# Fitting a nanobody to a galactitol-specific IIA protein

A protein surface that mixes nonpolar side chains with charged and polar ones poses a problem of placement. A binder must cover the nonpolar parts closely without burying polar groups that then lack a partner. The surface examined here belonged to the galactitol-specific IIA component of a phosphotransferase system from Lactobacillaceae, and the binder was a 121-residue nanobody. All structures and binding outcomes below were computed, and none was measured.

Target sequence: MFSKSLVNLNVCVNNADELFDFIGKDAHEKGFANENYVRGLKKREAQYPTGLIFSDIKLALPHVDSIYINKPFIYVAKNAFPLKWFQMGDSKEMEVNNFLFLGIKEPQKQVGLLSSIIASFQDKSFVDDFKKIDTSDVMVKLMINKFAQIAV

Starting nanobody: QVQLQESGGGLVQPGGSLRLSCAASGRINSLALGSWFRQAPGKEREFVATAVWSKDSTFYADSVQGRFTVSRDNAKNTVYLQMNSLKPEDTAVYYCAILQYNRSRGLYFYWGQGTQVTVSS

Residues are numbered sequentially along each chain, without an antibody numbering scheme. Each step mutated the parent, meaning the best design up to that point.

## CDR3 and the helix it borders

Step 1 introduced Y101H in CDR3, where the binder's Tyr101 lay against the target's Ile104, Pro107 and Val111. Under Y101H, predicted binding was essentially unaffected. Histidine kept Pro107 and Val111 but lost Ile104, while new contacts appeared elsewhere, including a salt bridge from the binder's Arg45 to the target's Asp90. These changes may have offset one another. The parent was retained.

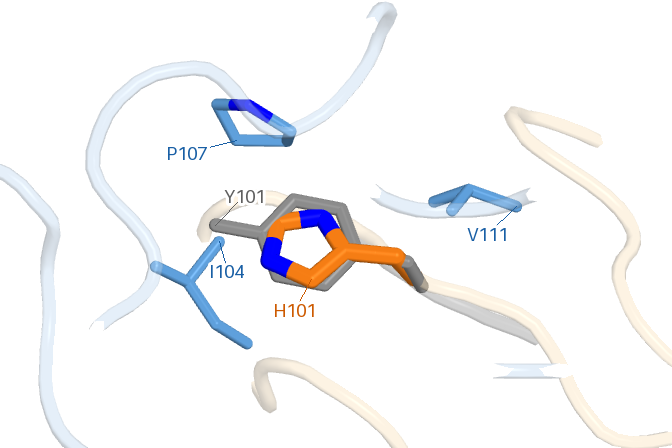
Y101H beside target Ile104, Pro107 and Val111, with the old side chain in gray, the new one in orange and target residues in blue. In every panel, a dashed line is a polar contact in that particular model; the text counts only contacts that most of the models share.

Step 2 combined A32I/Y101F/F109M. The binder's Ala32 made a backbone hydrogen bond to target Ser115, Tyr101 sat as before, and Phe109 rested on target Leu52 and Met88. Introduced together, the mutations were a predicted improvement, and the variant became the parent. Ile32 packed against Ser115 in place of the hydrogen bond, Phe101 kept the tyrosine's partners, and Met109 retained only Met88. The Arg45 salt bridge appeared here too, while the binder's Arg103 lost its bridge to target Asp65. A larger nonpolar group at 32 and removal of a hydroxyl at 101 plausibly suited the surface, but no mutation could be credited individually.

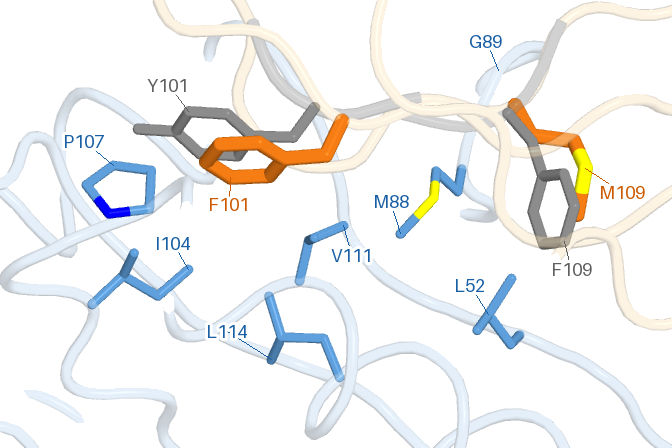
Y101F and F109M among target residues including Leu52, Met88, Ile104, Pro107 and Val111.

Step 3 made R103E/Y108H. The binder's Arg103 now had no stable partner, whereas Tyr108 touched target Tyr48 and Gly89 and hydrogen-bonded to the Gly89 backbone. With this pair introduced, the model showed tighter binding, and both were carried forward. Glu103 lay against target Pro107 and Gln108 and hydrogen-bonded to the latter, while His108 kept only Tyr48. Engaging an idle position may have outweighed the loss at Gly89, although the two effects were not separated.

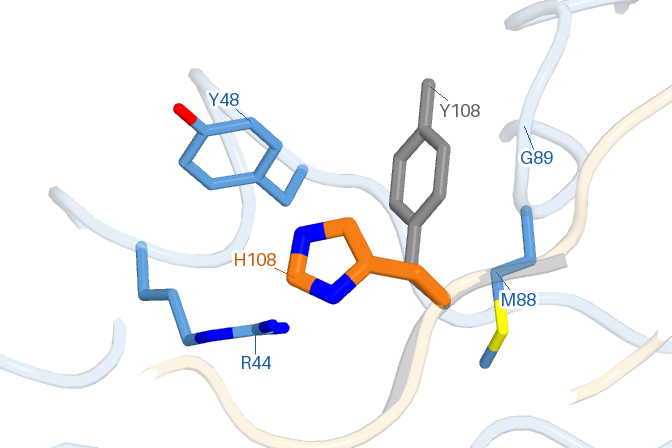
Y108H with target Arg44, Tyr48, Met88 and Gly89.

## CDR2 and the surface around target Ala119

Step 4 tested V52I, at a binder valine that touched target Ala119. The mutation was expected to leave binding as it was, and it was not kept. Isoleucine met the same alanine, so its extra carbon apparently found nothing more to cover.

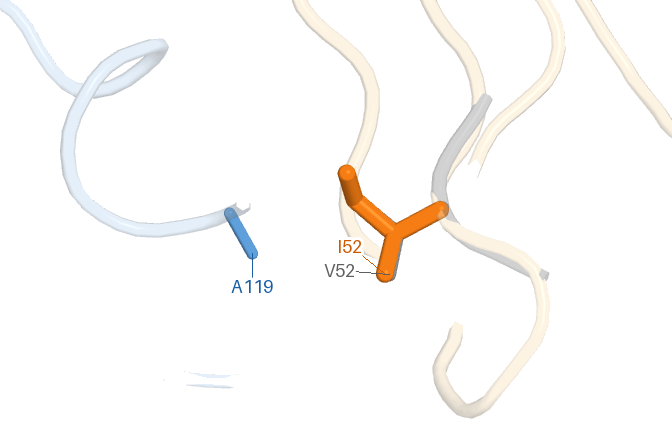
V52I next to target Ala119.

Step 5 placed S57R at a binder serine with no lasting target contact. Built from the parent, this variant was predicted to be neither stronger nor weaker, and it was set aside. Arg57 did form a salt bridge with target Asp123. An ion pair near the protein surface often gains little, because both charges give up favorable interactions with water.

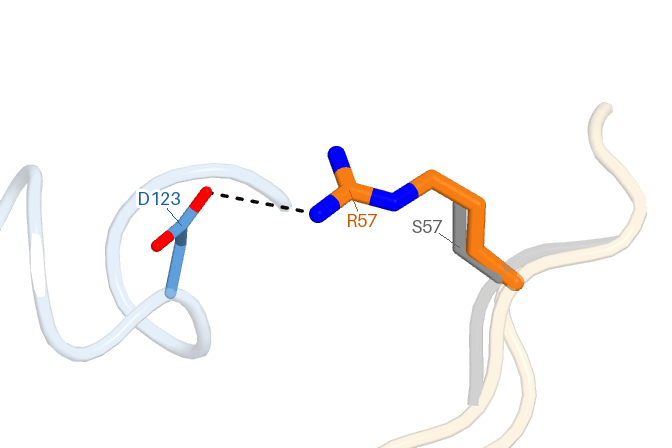
S57R and target Asp123.

Step 6 altered all three CDRs with L33I/F59V/L107N. The binder's Leu33 touched target Ile118, and Phe59 lay on Gln122 and Asp123. Leu107 packed against target His63, Met88 and Ile118, with backbone hydrogen bonds to Arg44 and His63. Under these mutations, predicted binding was far worse, and the parent stood. No reliable binding pose emerged, so new contacts could not be assigned. Shrinking Phe59 and putting a polar amide into a largely nonpolar site were both plausible causes.

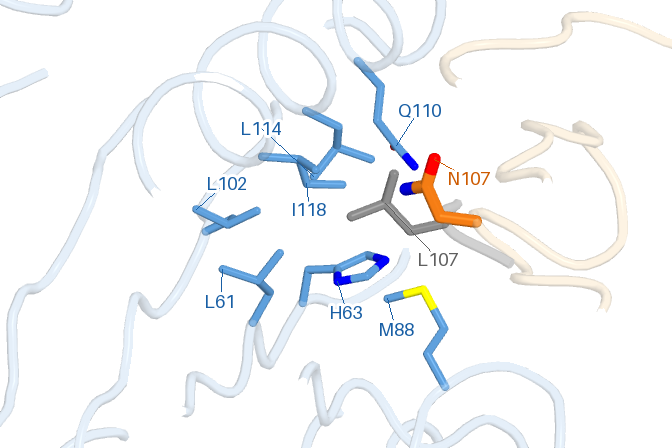
L107N with nearby target residues, including His63, Met88, Leu114 and Ile118.

## CDR1 and the length of the helix

Step 7 made L33S alone, replacing the binder leucine that touched target Ile118. This mutation was a predicted gain for binding and gave the new parent. Ser33 only grazed Ile118, but the binder's Ile32 gained target Val111 and Leu114, and its Ser30 also reached Val111. Some contacts were lost, including that of Phe101 with Val111 and the hydrogen bond from Glu103 to Gln108. The smaller side chain probably let CDR1 settle closer to the helix, so that the benefit came through its neighbors.

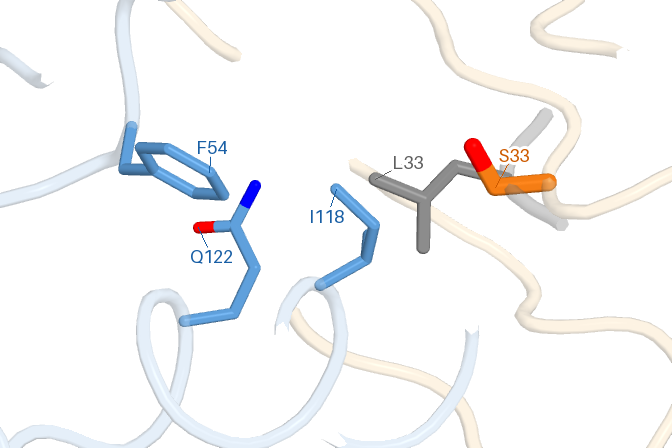
L33S near target Phe54, Ile118 and Gln122.

Step 8 introduced S30M at the binder serine now touching target Val111. With methionine there, the model showed looser binding, and the mutation was dropped. Met30 reached both Gln108 and Val111, but the binder's Ile32 lost Val111 and Glu103 lost Pro107 and Gln108. The longer side chain seemed to compete for surface that other residues already covered.

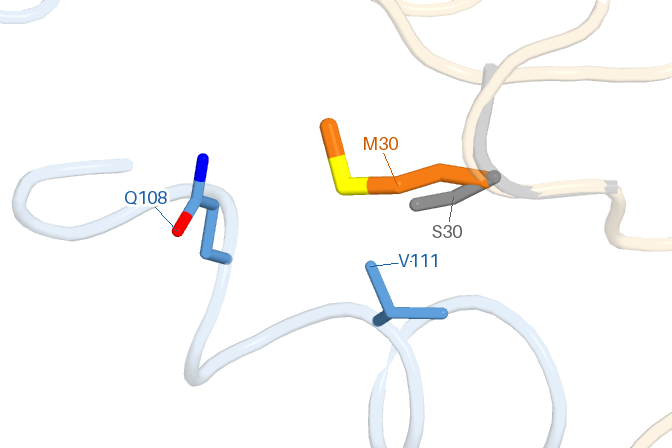
S30M beside target Gln108 and Val111.

Step 9 examined F59I in CDR2, where the binder's Phe59 spanned target Ala119, Gln122 and Asp123. The mutation was expected to weaken binding greatly and was not adopted. Ile59 kept only Gln122, and more distant contacts, including those of Glu103, were lost as well. A broad, flat ring apparently covered this stretch in a way that a branched aliphatic group could not. This was consistent with step 6, which had included valine here.

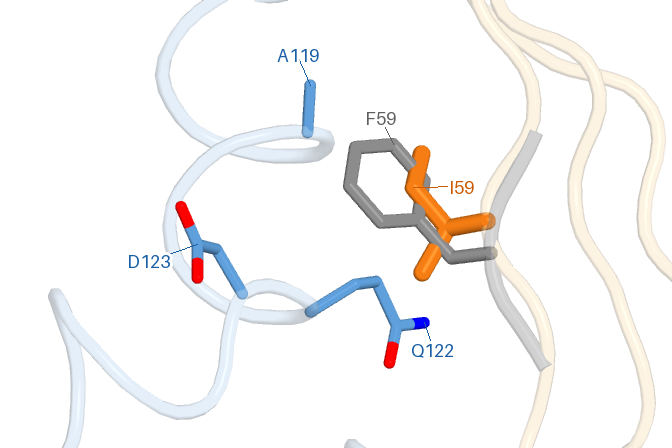
F59I with target Ala119, Gln122 and Asp123.

Step 10 paired I32A/F101W. The binder's Ile32 contacted target Val111, Leu114, Ser115 and Ile118, while Phe101 contacted Ile104, Pro107 and Leu114. The resulting variant was predicted to be a much weaker binder than the parent, which remained in place. Ala32 only brushed Ser115, whereas Trp101 kept the phenylalanine's partners and added His63. Lost packing at position 32 was the more visible explanation, but crowding by tryptophan could not be excluded.

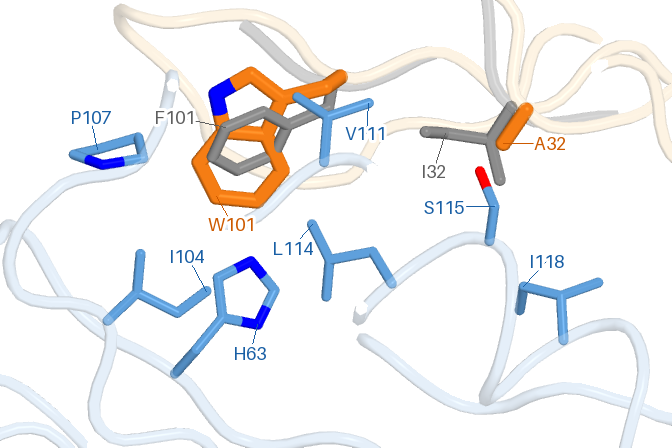
I32A and F101W with target His63, Ile104, Pro107, Val111, Leu114, Ser115 and Ile118.

## The CDR3 and CDR2 loop tips

Step 11 made S54G/L107V. The binder's Ser54 hydrogen-bonded to target Ser115. Leu107 packed against His63, Met88 and Leu114 and still made its backbone bonds to Arg44 and His63. Under this pair, computed binding was worse, and neither mutation was kept. Gly54 had no persistent contact, while Val107 preserved all of the leucine's partners. The missing hydrogen bond, a more flexible CDR2 or a looser fit of valine could each have contributed.

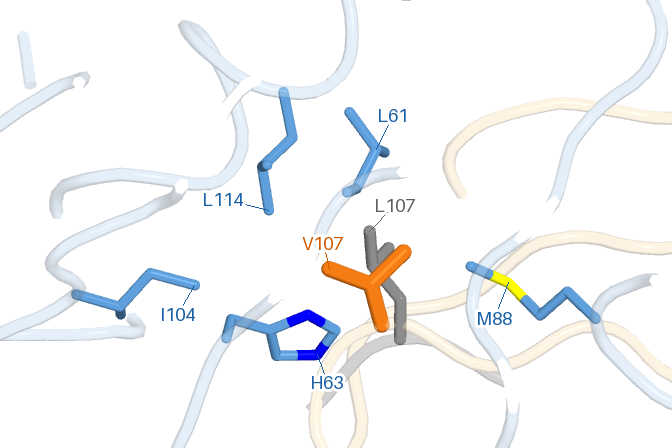
L107V among target Leu61, His63, Met88, Ile104 and Leu114.

Step 12 tested S104H, at a binder serine in marginal contact with target Asp65. It was a neutral change for predicted binding and was not retained. Histidine was just as peripheral, which suggested that this side chain pointed mostly toward solvent.

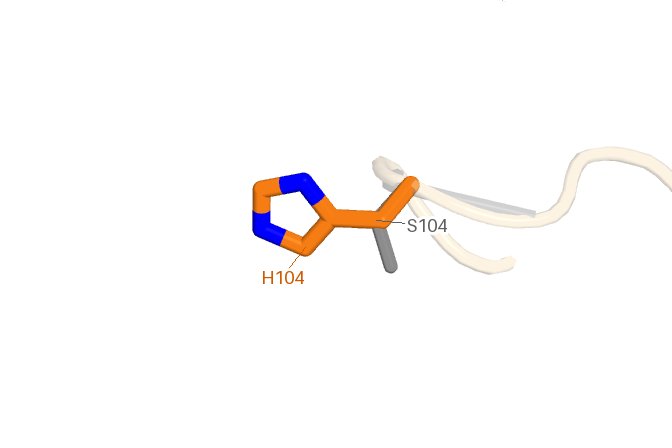
S104H, with no target residue close enough to be drawn.

Step 13 introduced G106N, where the binder's Gly106 lightly touched target Arg44 and His63. With this mutation, the model showed far looser binding, and the parent was kept. Asn106 packed against Arg44 and hydrogen-bonded to it, yet the binder's Ile32 lost Val111 and Ile118, and Glu103 lost Pro107. Glycine may have allowed a backbone shape or a close approach that a side chain disturbed, shifting the rest of the interface.

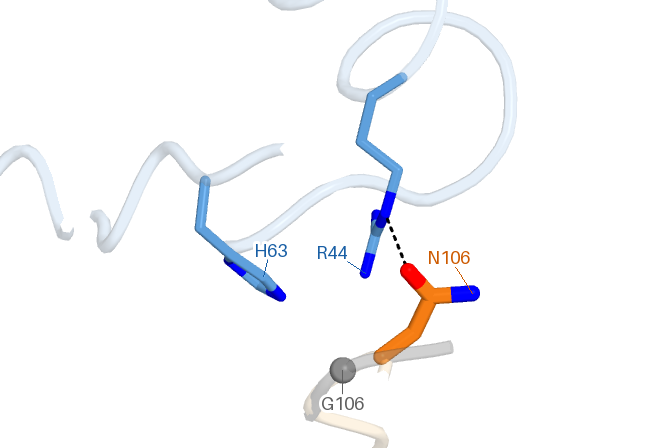
G106N beside target Arg44 and His63.

Step 14 made L107R, replacing the binder leucine seated against target His63, Met88 and Leu114. The mutation was expected to weaken binding and was discarded. In an altered pose, Arg107 lay against target Tyr48 and hydrogen-bonded to the Gly89 backbone, and the backbone bonds to Arg44 and His63 were gone. A new salt bridge between binder Glu44 and target Lys58 did not make up the difference. The long, charged side chain was probably unsuited to the site that leucine had filled.

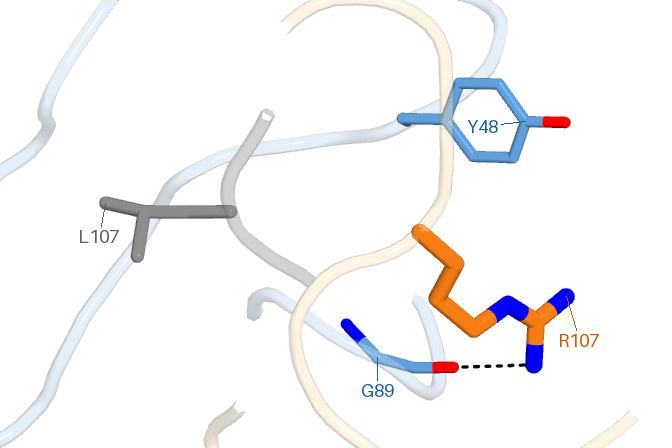
L107R with target Tyr48 and Gly89, the old binder being laid onto the new pose.

Step 15 tested K55R, at a binder lysine resting on target Ser115. The variant was predicted to bind neither more nor less strongly, and the parent was unchanged. Arg55 touched Ala119 instead, apparently trading one modest contact for another at the same charge.

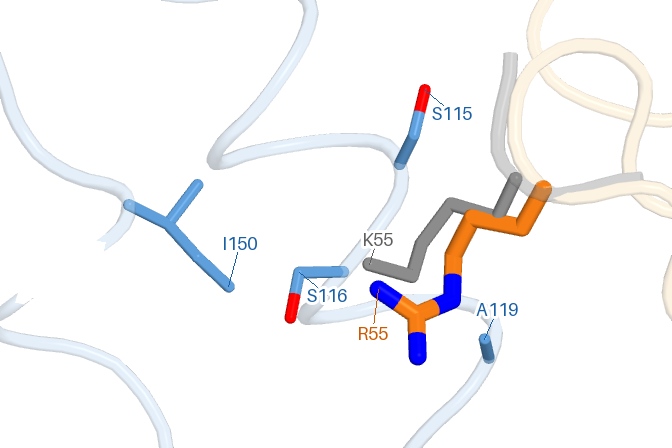
K55R near target Ser115, Ser116, Ala119 and Ile150.

## The resulting interface

The best design was that of step 7, which carried A32I/L33S/Y101F/R103E/Y108H/F109M. It was predicted to bind far better than the starting nanobody, and its interface was modelled with confidence.

Final nanobody: QVQLQESGGGLVQPGGSLRLSCAASGRINSLISGSWFRQAPGKEREFVATAVWSKDSTFYADSVQGRFTVSRDNAKNTVYLQMNSLKPEDTAVYYCAILQFNESRGLHMYWGQGTQVTVSS

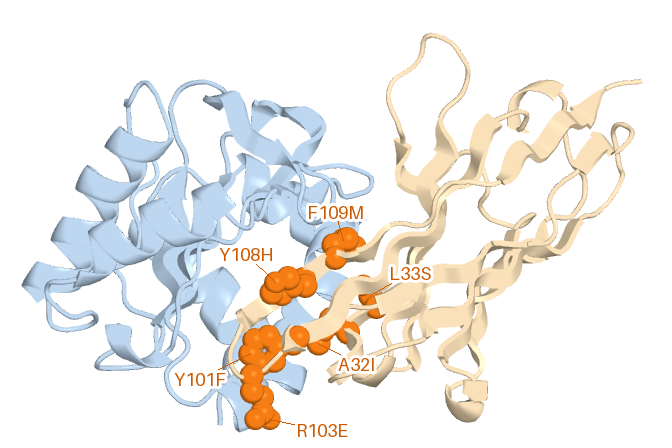
The whole final complex, with the target in pale blue, the binder in pale orange and side chains that differ from the start as orange spheres.

## What the predictions favored at this site

The predictions favored close, largely nonpolar coverage of the target helix bearing Val111, Leu114, Ile118 and Ala119. On the binder, this meant an aromatic ring at 59, a branched nonpolar residue at 32, and small neighbors at 30 and 33. Phe101 covered target Ile104 and Pro107, although neither it nor Ile32 was tested alone. In CDR3, the preferred arrangement was glycine at 106 followed by leucine at 107, whose backbone bonded to target Arg44 and His63 while its side chain met Met88 and Leu114.

Around this core, the favored design paired binder Ser54 with target Ser115, Glu103 with Pro107 and Gln108, His108 with Tyr48, and Met109 with Met88. Framework Arg45 and Trp111 engaged the target loop around Asp90. Binder positions 52, 55, 57 and 104 tolerated the substitutions tried, without predicted gain.

The predictions argued against bulk at 30, a side chain such as asparagine at 106, arginine at 107 and loss of the ring at 59. They also gave no reason to add a salt bridge or hydrogen bond for its own sake, particularly where it came at the cost of existing packing.